Substitutions in a nanobody directed at a DUF6966 domain-containing protein

The nanobody covered two helical stretches and an adjoining glycine-rich loop on its target, a DUF6966 domain-containing protein from Betaproteobacteria. This surface mixed nonpolar side chains with acidic and basic ones. All structures and binding effects described here were inferred by computation, and none was observed experimentally.

Target sequence: MMKTQETQATLTRMAELLRIGEINDWAIALESLGKEMAVDPNRASAKILAMYGGMGSLNDLILYRAGQPLTKENAELDALRAKLHALCHG

Starting nanobody: QVQLVETGGGLVQAGGSLRLSCAASGSTVVILQMGWFRQAPGKEREFVATINLLNRRTYYADSVKGRFTISRDNGKNMVYLQMHSLKPEDTAIYYCAASDGWDTIDPEDFDYWGQGTQVTVSS

Residues were numbered sequentially along each chain, without an antibody numbering scheme. Substitutions were made only in the binder, in its binding loops CDR1, CDR2 and CDR3. Each step modified the running best, initially the starting nanobody, and was compared with it.

Step 1. The R57I and W102I changes together seemed to hurt predicted binding. Binder Trp102 in CDR3 had packed against target Trp26, Ala50 and Met51, while Arg57 in CDR2 only grazed the target loop at Gly54 and Met55. The variant could not be placed reliably and was dropped. Isoleucine may have been a poor replacement for the broad indole ring, although the two effects were not separated.

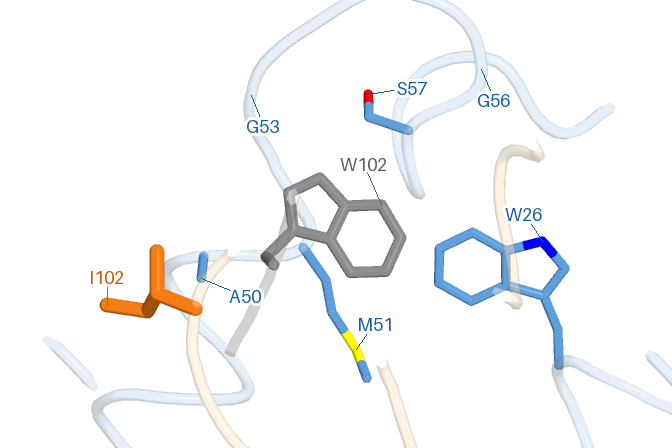
W102I near target Trp26, Ala50 and Met51, with the old side chain in gray, the new one in orange and target residues in blue. Throughout, dashed lines are the polar contacts of just the one model drawn; the text follows the consensus of the predictions, so the two can differ.

Step 2. The binding call for V30F was a predicted loss. Binder Val30 in CDR1 had rested against Ser32 on a target helix. Phenylalanine kept the position nonpolar while adding a ring, but no dependable bound structure emerged to explain the result. Valine was retained.

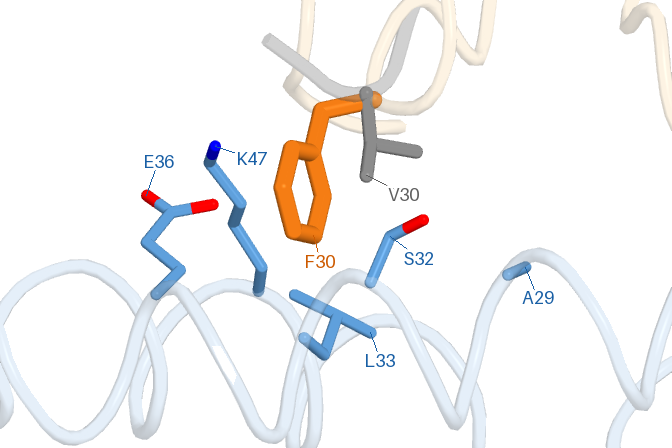
V30F laid onto the earlier design's pose, near target Ala29, Ser32 and Leu33.

Step 3. N55H left the predicted interaction with the target about the same. Binder Asn55 in CDR2 had lain against Gly56 of the target loop. Histidine was a bulkier polar residue, but its contacts were unknown because the variant's placement was uncertain. It was not adopted.

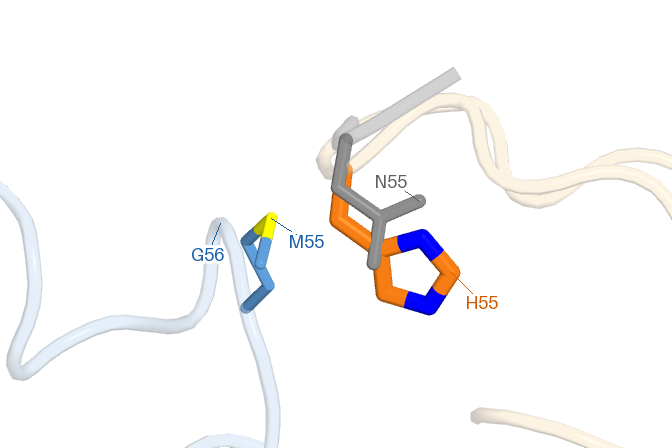
N55H beside target Met55 and Gly56.

Step 4. The V30I and R56N pair appeared to reduce predicted binding. The first substitution lengthened the binder side chain touching target Ser32, and the second removed a CDR2 positive charge that had marginal contact with target Asp25. Without a reliable model of the complex, neither could be singled out, and both were discarded.

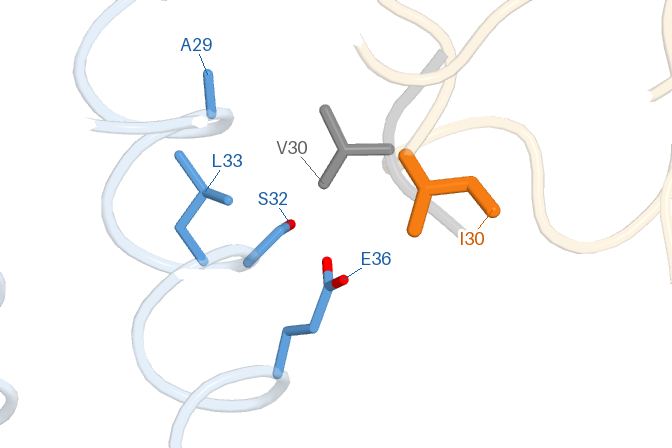
V30I superposed on the earlier design's pose, with target Ala29, Ser32, Leu33 and Glu36.

Step 5. For L54R with R56Y, the computed result was a loss. Binder Leu54 in CDR2 had packed against target Asp25, Trp26 and Ala29, with Arg56 at the edge of Asp25. A charged arginine may have suited this partly nonpolar patch less well than leucine did. However, the pair gave no trustworthy binding geometry in which to check this, and it was set aside.

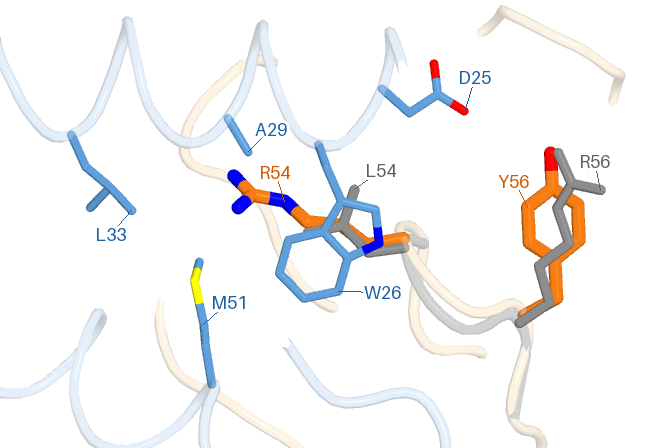
L54R and R56Y laid onto the earlier design's pose, near target Asp25, Trp26 and Ala29.

Step 6. R56G combined with D111Q weakened the modelled interaction. Binder Asp111 in CDR3 had formed a salt bridge with target Arg43, which neutral glutamine could not reproduce. Glycine removed the side chain that had brushed target Asp25 and allowed more backbone flexibility. The variant had no well-defined position on the target, so the cause remained open and the running best was unchanged.

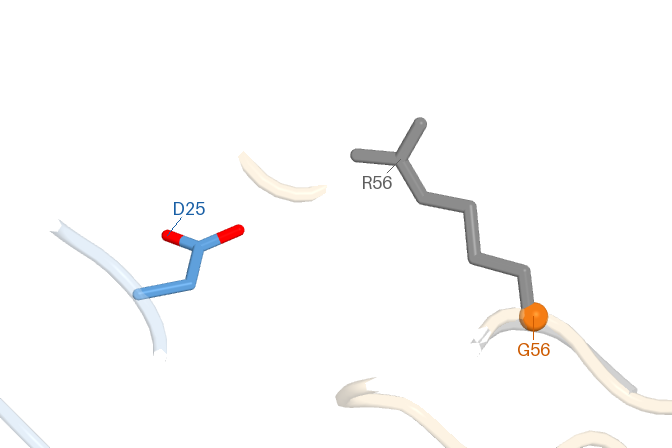
R56G superposed on the earlier design's pose, beside target Asp25.

Step 7. The V30Y and W102F changes seemed to hurt predicted binding. Tyrosine replaced the valine next to target Ser32, and a smaller ring replaced the tryptophan lying on target Trp26, Ala50 and Met51. Keeping binder position 102 aromatic was therefore not enough in this combination, though the tyrosine could also have been responsible. The bound arrangement was unresolved, and neither substitution was kept.

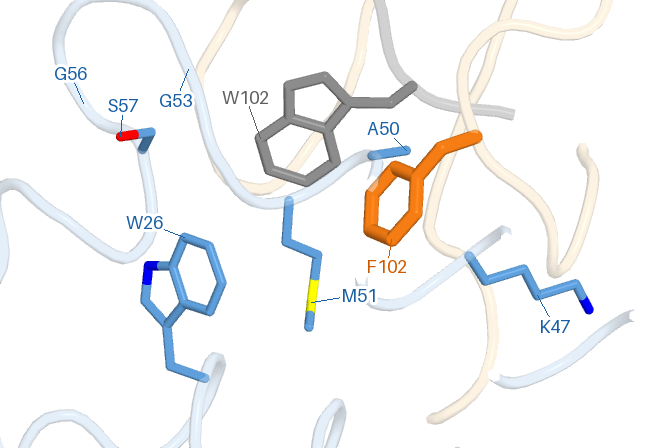
W102F among target Trp26, Lys47, Ala50 and Met51.

Step 8. V30I with L54A was computed to be a loss. Alanine removed most of the binder side chain that had covered target Asp25, Trp26 and Ala29, while isoleucine again enlarged the one facing Ser32. Reduced nonpolar packing was a plausible cause, but V30I had also been part of the predicted loss in step 4. No reliable complex was obtained, and the pair was dropped.

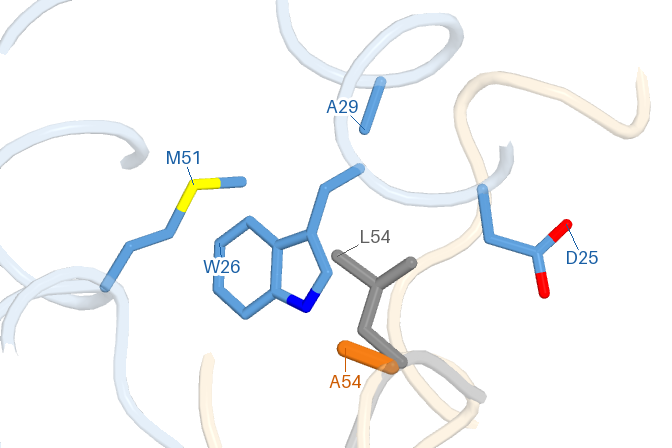
L54A laid onto the earlier design's pose, near target Asp25, Trp26, Ala29 and Met51.

Step 9. V30W together with D111E weakened the predicted interaction. Tryptophan added considerable bulk at the binder position facing target Ser32, and glutamate preserved the charge that had paired with target Arg43 while extending its reach. The variant's placement was too uncertain to show whether either was accommodated, and it was not pursued.

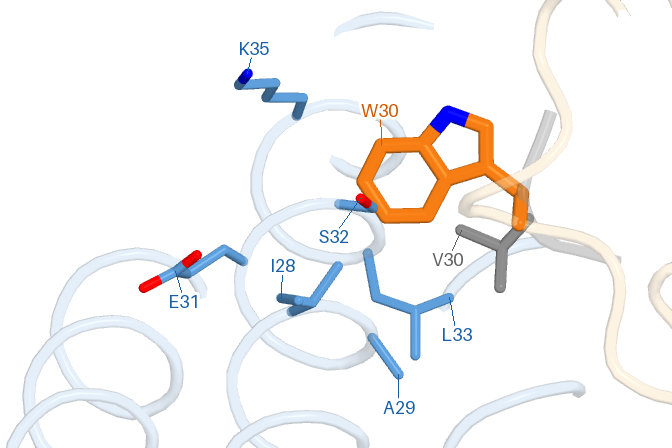
V30W superposed on the earlier design's pose, near target Ile28, Ala29, Ser32 and Leu33.

Step 10. The R56Y and D111N changes seemed to do little to predicted binding. Neither new residue held a persistent contact, so the binder gave up its light touch on target Asp25 and the salt bridge from Asp111 to target Arg43. That bridge thus appeared dispensable in this background. The tolerance of Tyr56 also pointed tentatively to L54R as the liability in step 5. The running best stayed in place.

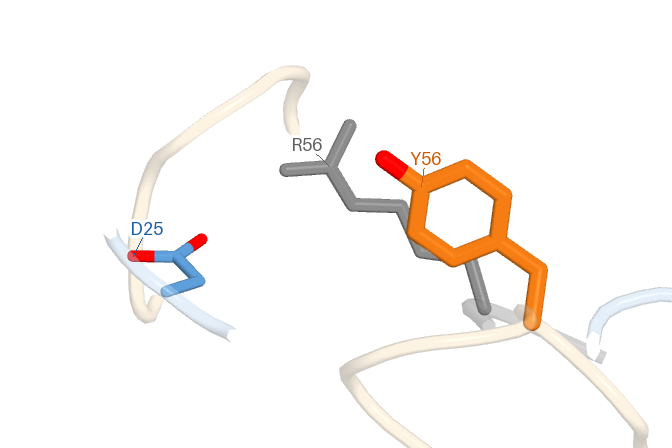
R56Y beside target Asp25.

Step 11. The binding call for W102V was a predicted loss, and the variant could not be positioned with confidence. This substitution isolated the binder residue that had spanned target Trp26, Ala50 and Met51. Valine, isoleucine and phenylalanine all offered less surface than tryptophan, and every variant carrying one of them here fared worse, suggesting that this patch needed a large ring. Trp102 was retained.

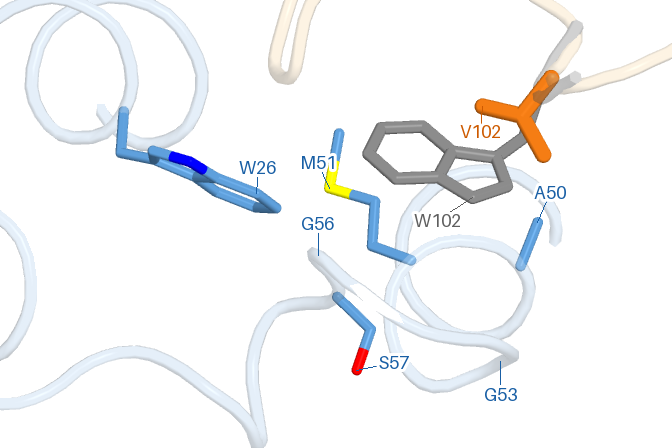
W102V laid onto the earlier design's pose, near target Trp26, Ala50 and Met51.

Step 12. D100G paired with D111E weakened the modelled interaction. Binder Asp100 in CDR3 had formed salt bridges with target Arg43 and Lys47 and packed against the lysine, although it also sat near the like charge of target Glu36. Glycine could supply none of these attractions, whereas Glu111 kept the charge that had faced Arg43. Removing Asp100 was a plausible cause, but it was not isolated and the complex was poorly defined. Both substitutions were discarded.

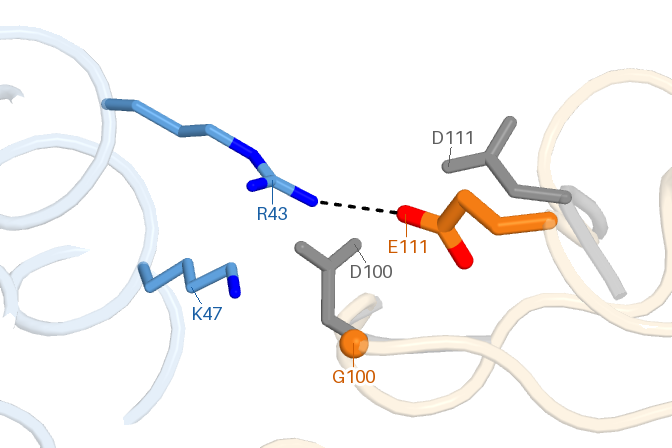
D100G and D111E near target Arg43 and Lys47.

Step 13. The V29P and L32F changes in CDR1 seemed to help predicted binding greatly. Binder Leu32 had made no lasting contact, whereas Phe32 packed against target Lys47 and Met51, whose long side chains offered nonpolar surface to a ring. Val29 had skimmed Lys47, and Pro29 lightly touched both it and target Glu36. The ring probably added packing and the proline may have stiffened the loop, but their shares were not separated. This variant became the running best.

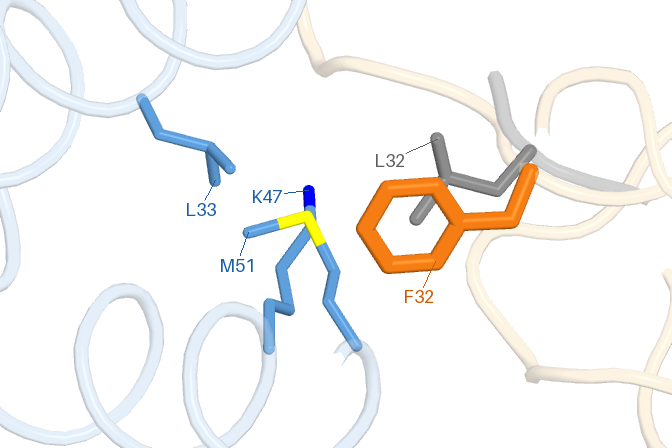
L32F among target Leu33, Lys47 and Met51.

Step 14. For D100Y, the computed result was a large loss. Binder Tyr100 still packed against target Lys47, but the salt bridges that aspartate had made to Arg43 and Lys47 were gone. As a single substitution, it suggested that packing alone could not replace a compact negative charge at this basic site. Asp100 was kept.

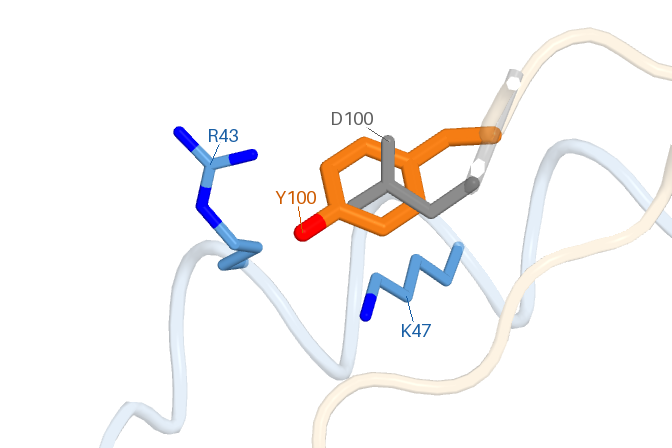
D100Y beside target Arg43 and Lys47.

Step 15. F32Y with R57V weakened the predicted interaction. Binder Tyr32 kept the contact with target Met51 but lost that with Lys47. Arg57, which in the running best packed on target Met55 and hydrogen-bonded to its backbone, gave way to a valine that scarcely reached it. Binder Val30 also lost its packing on target Leu33 and its backbone hydrogen bond to Lys47, and binder Leu54 lost contact with target Ala29. Either the added hydroxyl or the missing arginine could have shifted the interface, and neither change was kept.

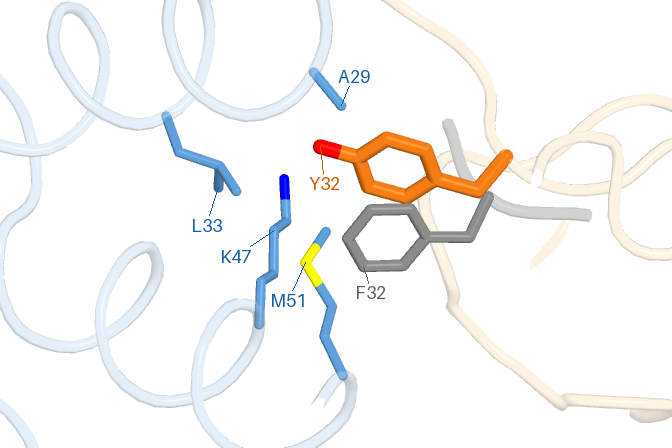
F32Y near target Ala29, Leu33, Lys47 and Met51.

Step 16. The P29D and D100S changes seemed to hurt predicted binding severely. Binder Ser100 offered a hydrogen bond to target Lys47 in place of the salt bridges, and Asp29 lay against target Ser32, away from the proline's former neighbors. Binder Phe32 moved from Lys47 toward target Ala29 and Leu33, while Val30 lost its Leu33 contact and its backbone bond to Lys47. New packing between binder Arg57 and target Gly54 evidently did not compensate, and the pair was dropped.

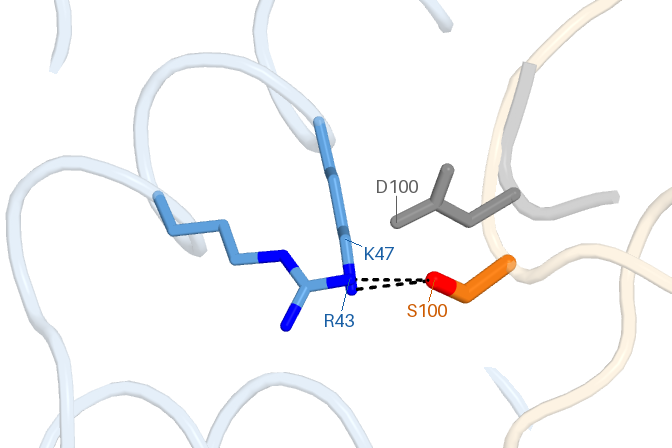
D100S beside target Arg43 and Lys47.

Step 17. The call for P29N with D100E was a large predicted loss. Binder Glu100 preserved the salt bridges to target Arg43 and Lys47, but no longer packed on the lysine and came close to the negative charge of target Glu36. Asn29 settled against target Ile28. Binder Phe32 again left Lys47 for target Ala29, and Val30 lost the same contacts as in step 16. The similar rearrangement after both proline replacements suggested that Pro29 helped position CDR1, although position 100 had changed each time too. The running best was retained.

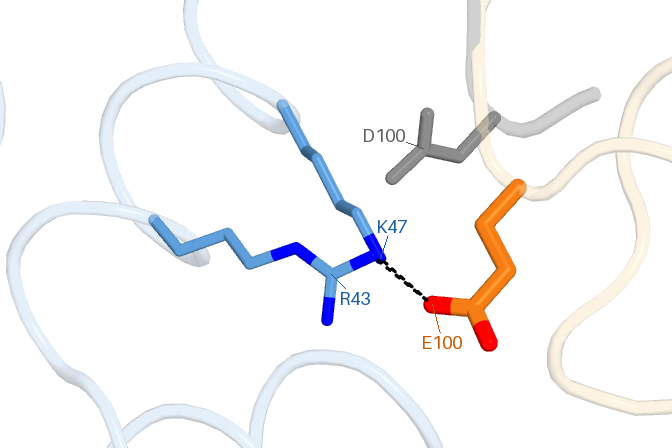
D100E beside target Arg43 and Lys47.

Step 18. N55S strengthened the modelled interaction and was carried forward. Binder Ser55 packed against target Gly56 just as asparagine had, so the contacts did not explain the gain. A smaller polar side chain may have fitted more easily against the loop backbone, consistent with the lack of benefit from histidine in step 3.

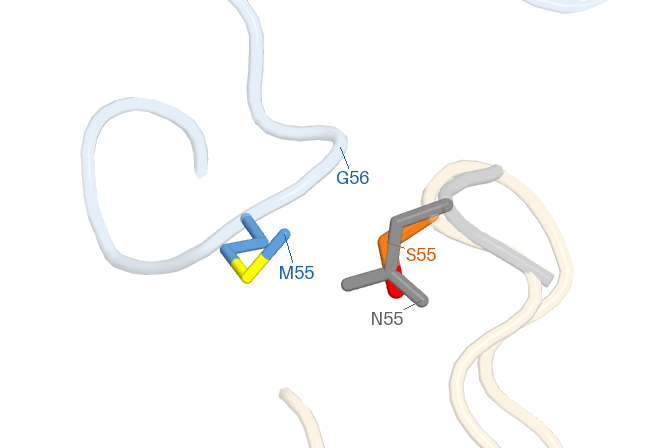
N55S beside target Met55 and Gly56.

Step 19. The V30F and I105T changes seemed to help predicted binding, and both were adopted. Binder Val30 had packed on target Ser32, Leu33 and Glu36, whereas Phe30 lay along Ile28, Ala29 and Ser32 and kept the backbone hydrogen bonds to Glu36 and Lys47. Position 105 in CDR3 made no persistent target contact as either isoleucine or threonine. V30F alone had been unfavorable in step 2, so the CDR1 changes of step 13 may have positioned the ring better, although contributions from Ser55 or Thr105 could not be excluded.

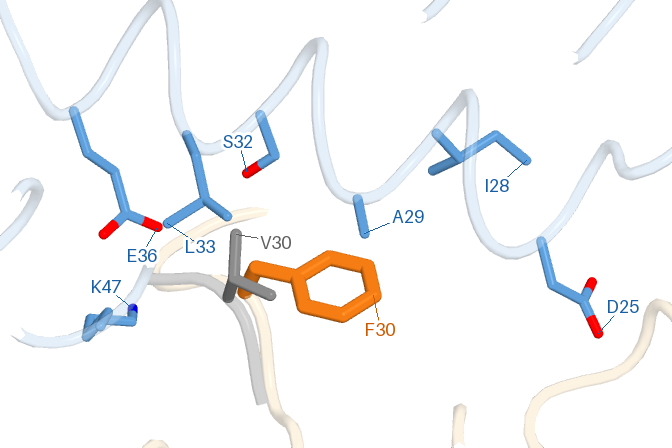
V30F near target Ile28, Ala29, Ser32, Glu36 and Lys47.

The best design overall carried V29P, V30F, L32F, N55S and I105T. It was predicted to bind far better than the starting nanobody, and its interface was modelled with confidence.

Final nanobody: QVQLVETGGGLVQAGGSLRLSCAASGSTPFIFQMGWFRQAPGKEREFVATINLLSRRTYYADSVKGRFTISRDNGKNMVYLQMHSLKPEDTAIYYCAASDGWDTTDPEDFDYWGQGTQVTVSS

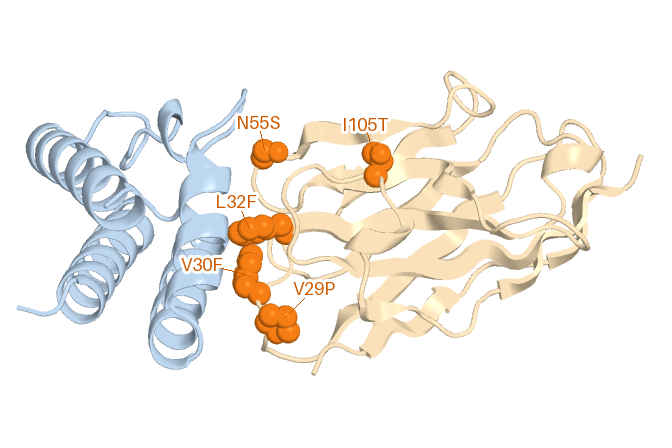
The whole final complex, with the target in pale blue, the binder in pale orange and the side chains that differ from the start as orange spheres.

The predictions favored broad nonpolar packing on the target helices. Binder Trp102 covered target Trp26, Ala50 and Met51, Phe32 covered Lys47 and Met51, and Leu54 covered Asp25, Trp26 and Ala29. Phe30 extended this layer over target Ile28, Ala29 and Ser32, but was favorable only in a design that already carried Pro29 and Phe32. Among polar residues, the predictions favored a short acid at binder position 100 for target Arg43 and Lys47, and a small serine at position 55 for target Gly56. In the final model, binder Arg56 and framework Arg72 also formed salt bridges with target Asp25, although neither was tested alone.

The clearest changes to avoid, according to the predictions, were shrinking Trp102 and replacing Asp100, for which even glutamate fared poorly in the pairing tried. Evidence from paired substitutions also argued, less firmly, against replacing Pro29 with a polar residue, Phe32 with tyrosine, Leu54 with alanine or arginine, or Arg57 with a branched nonpolar residue.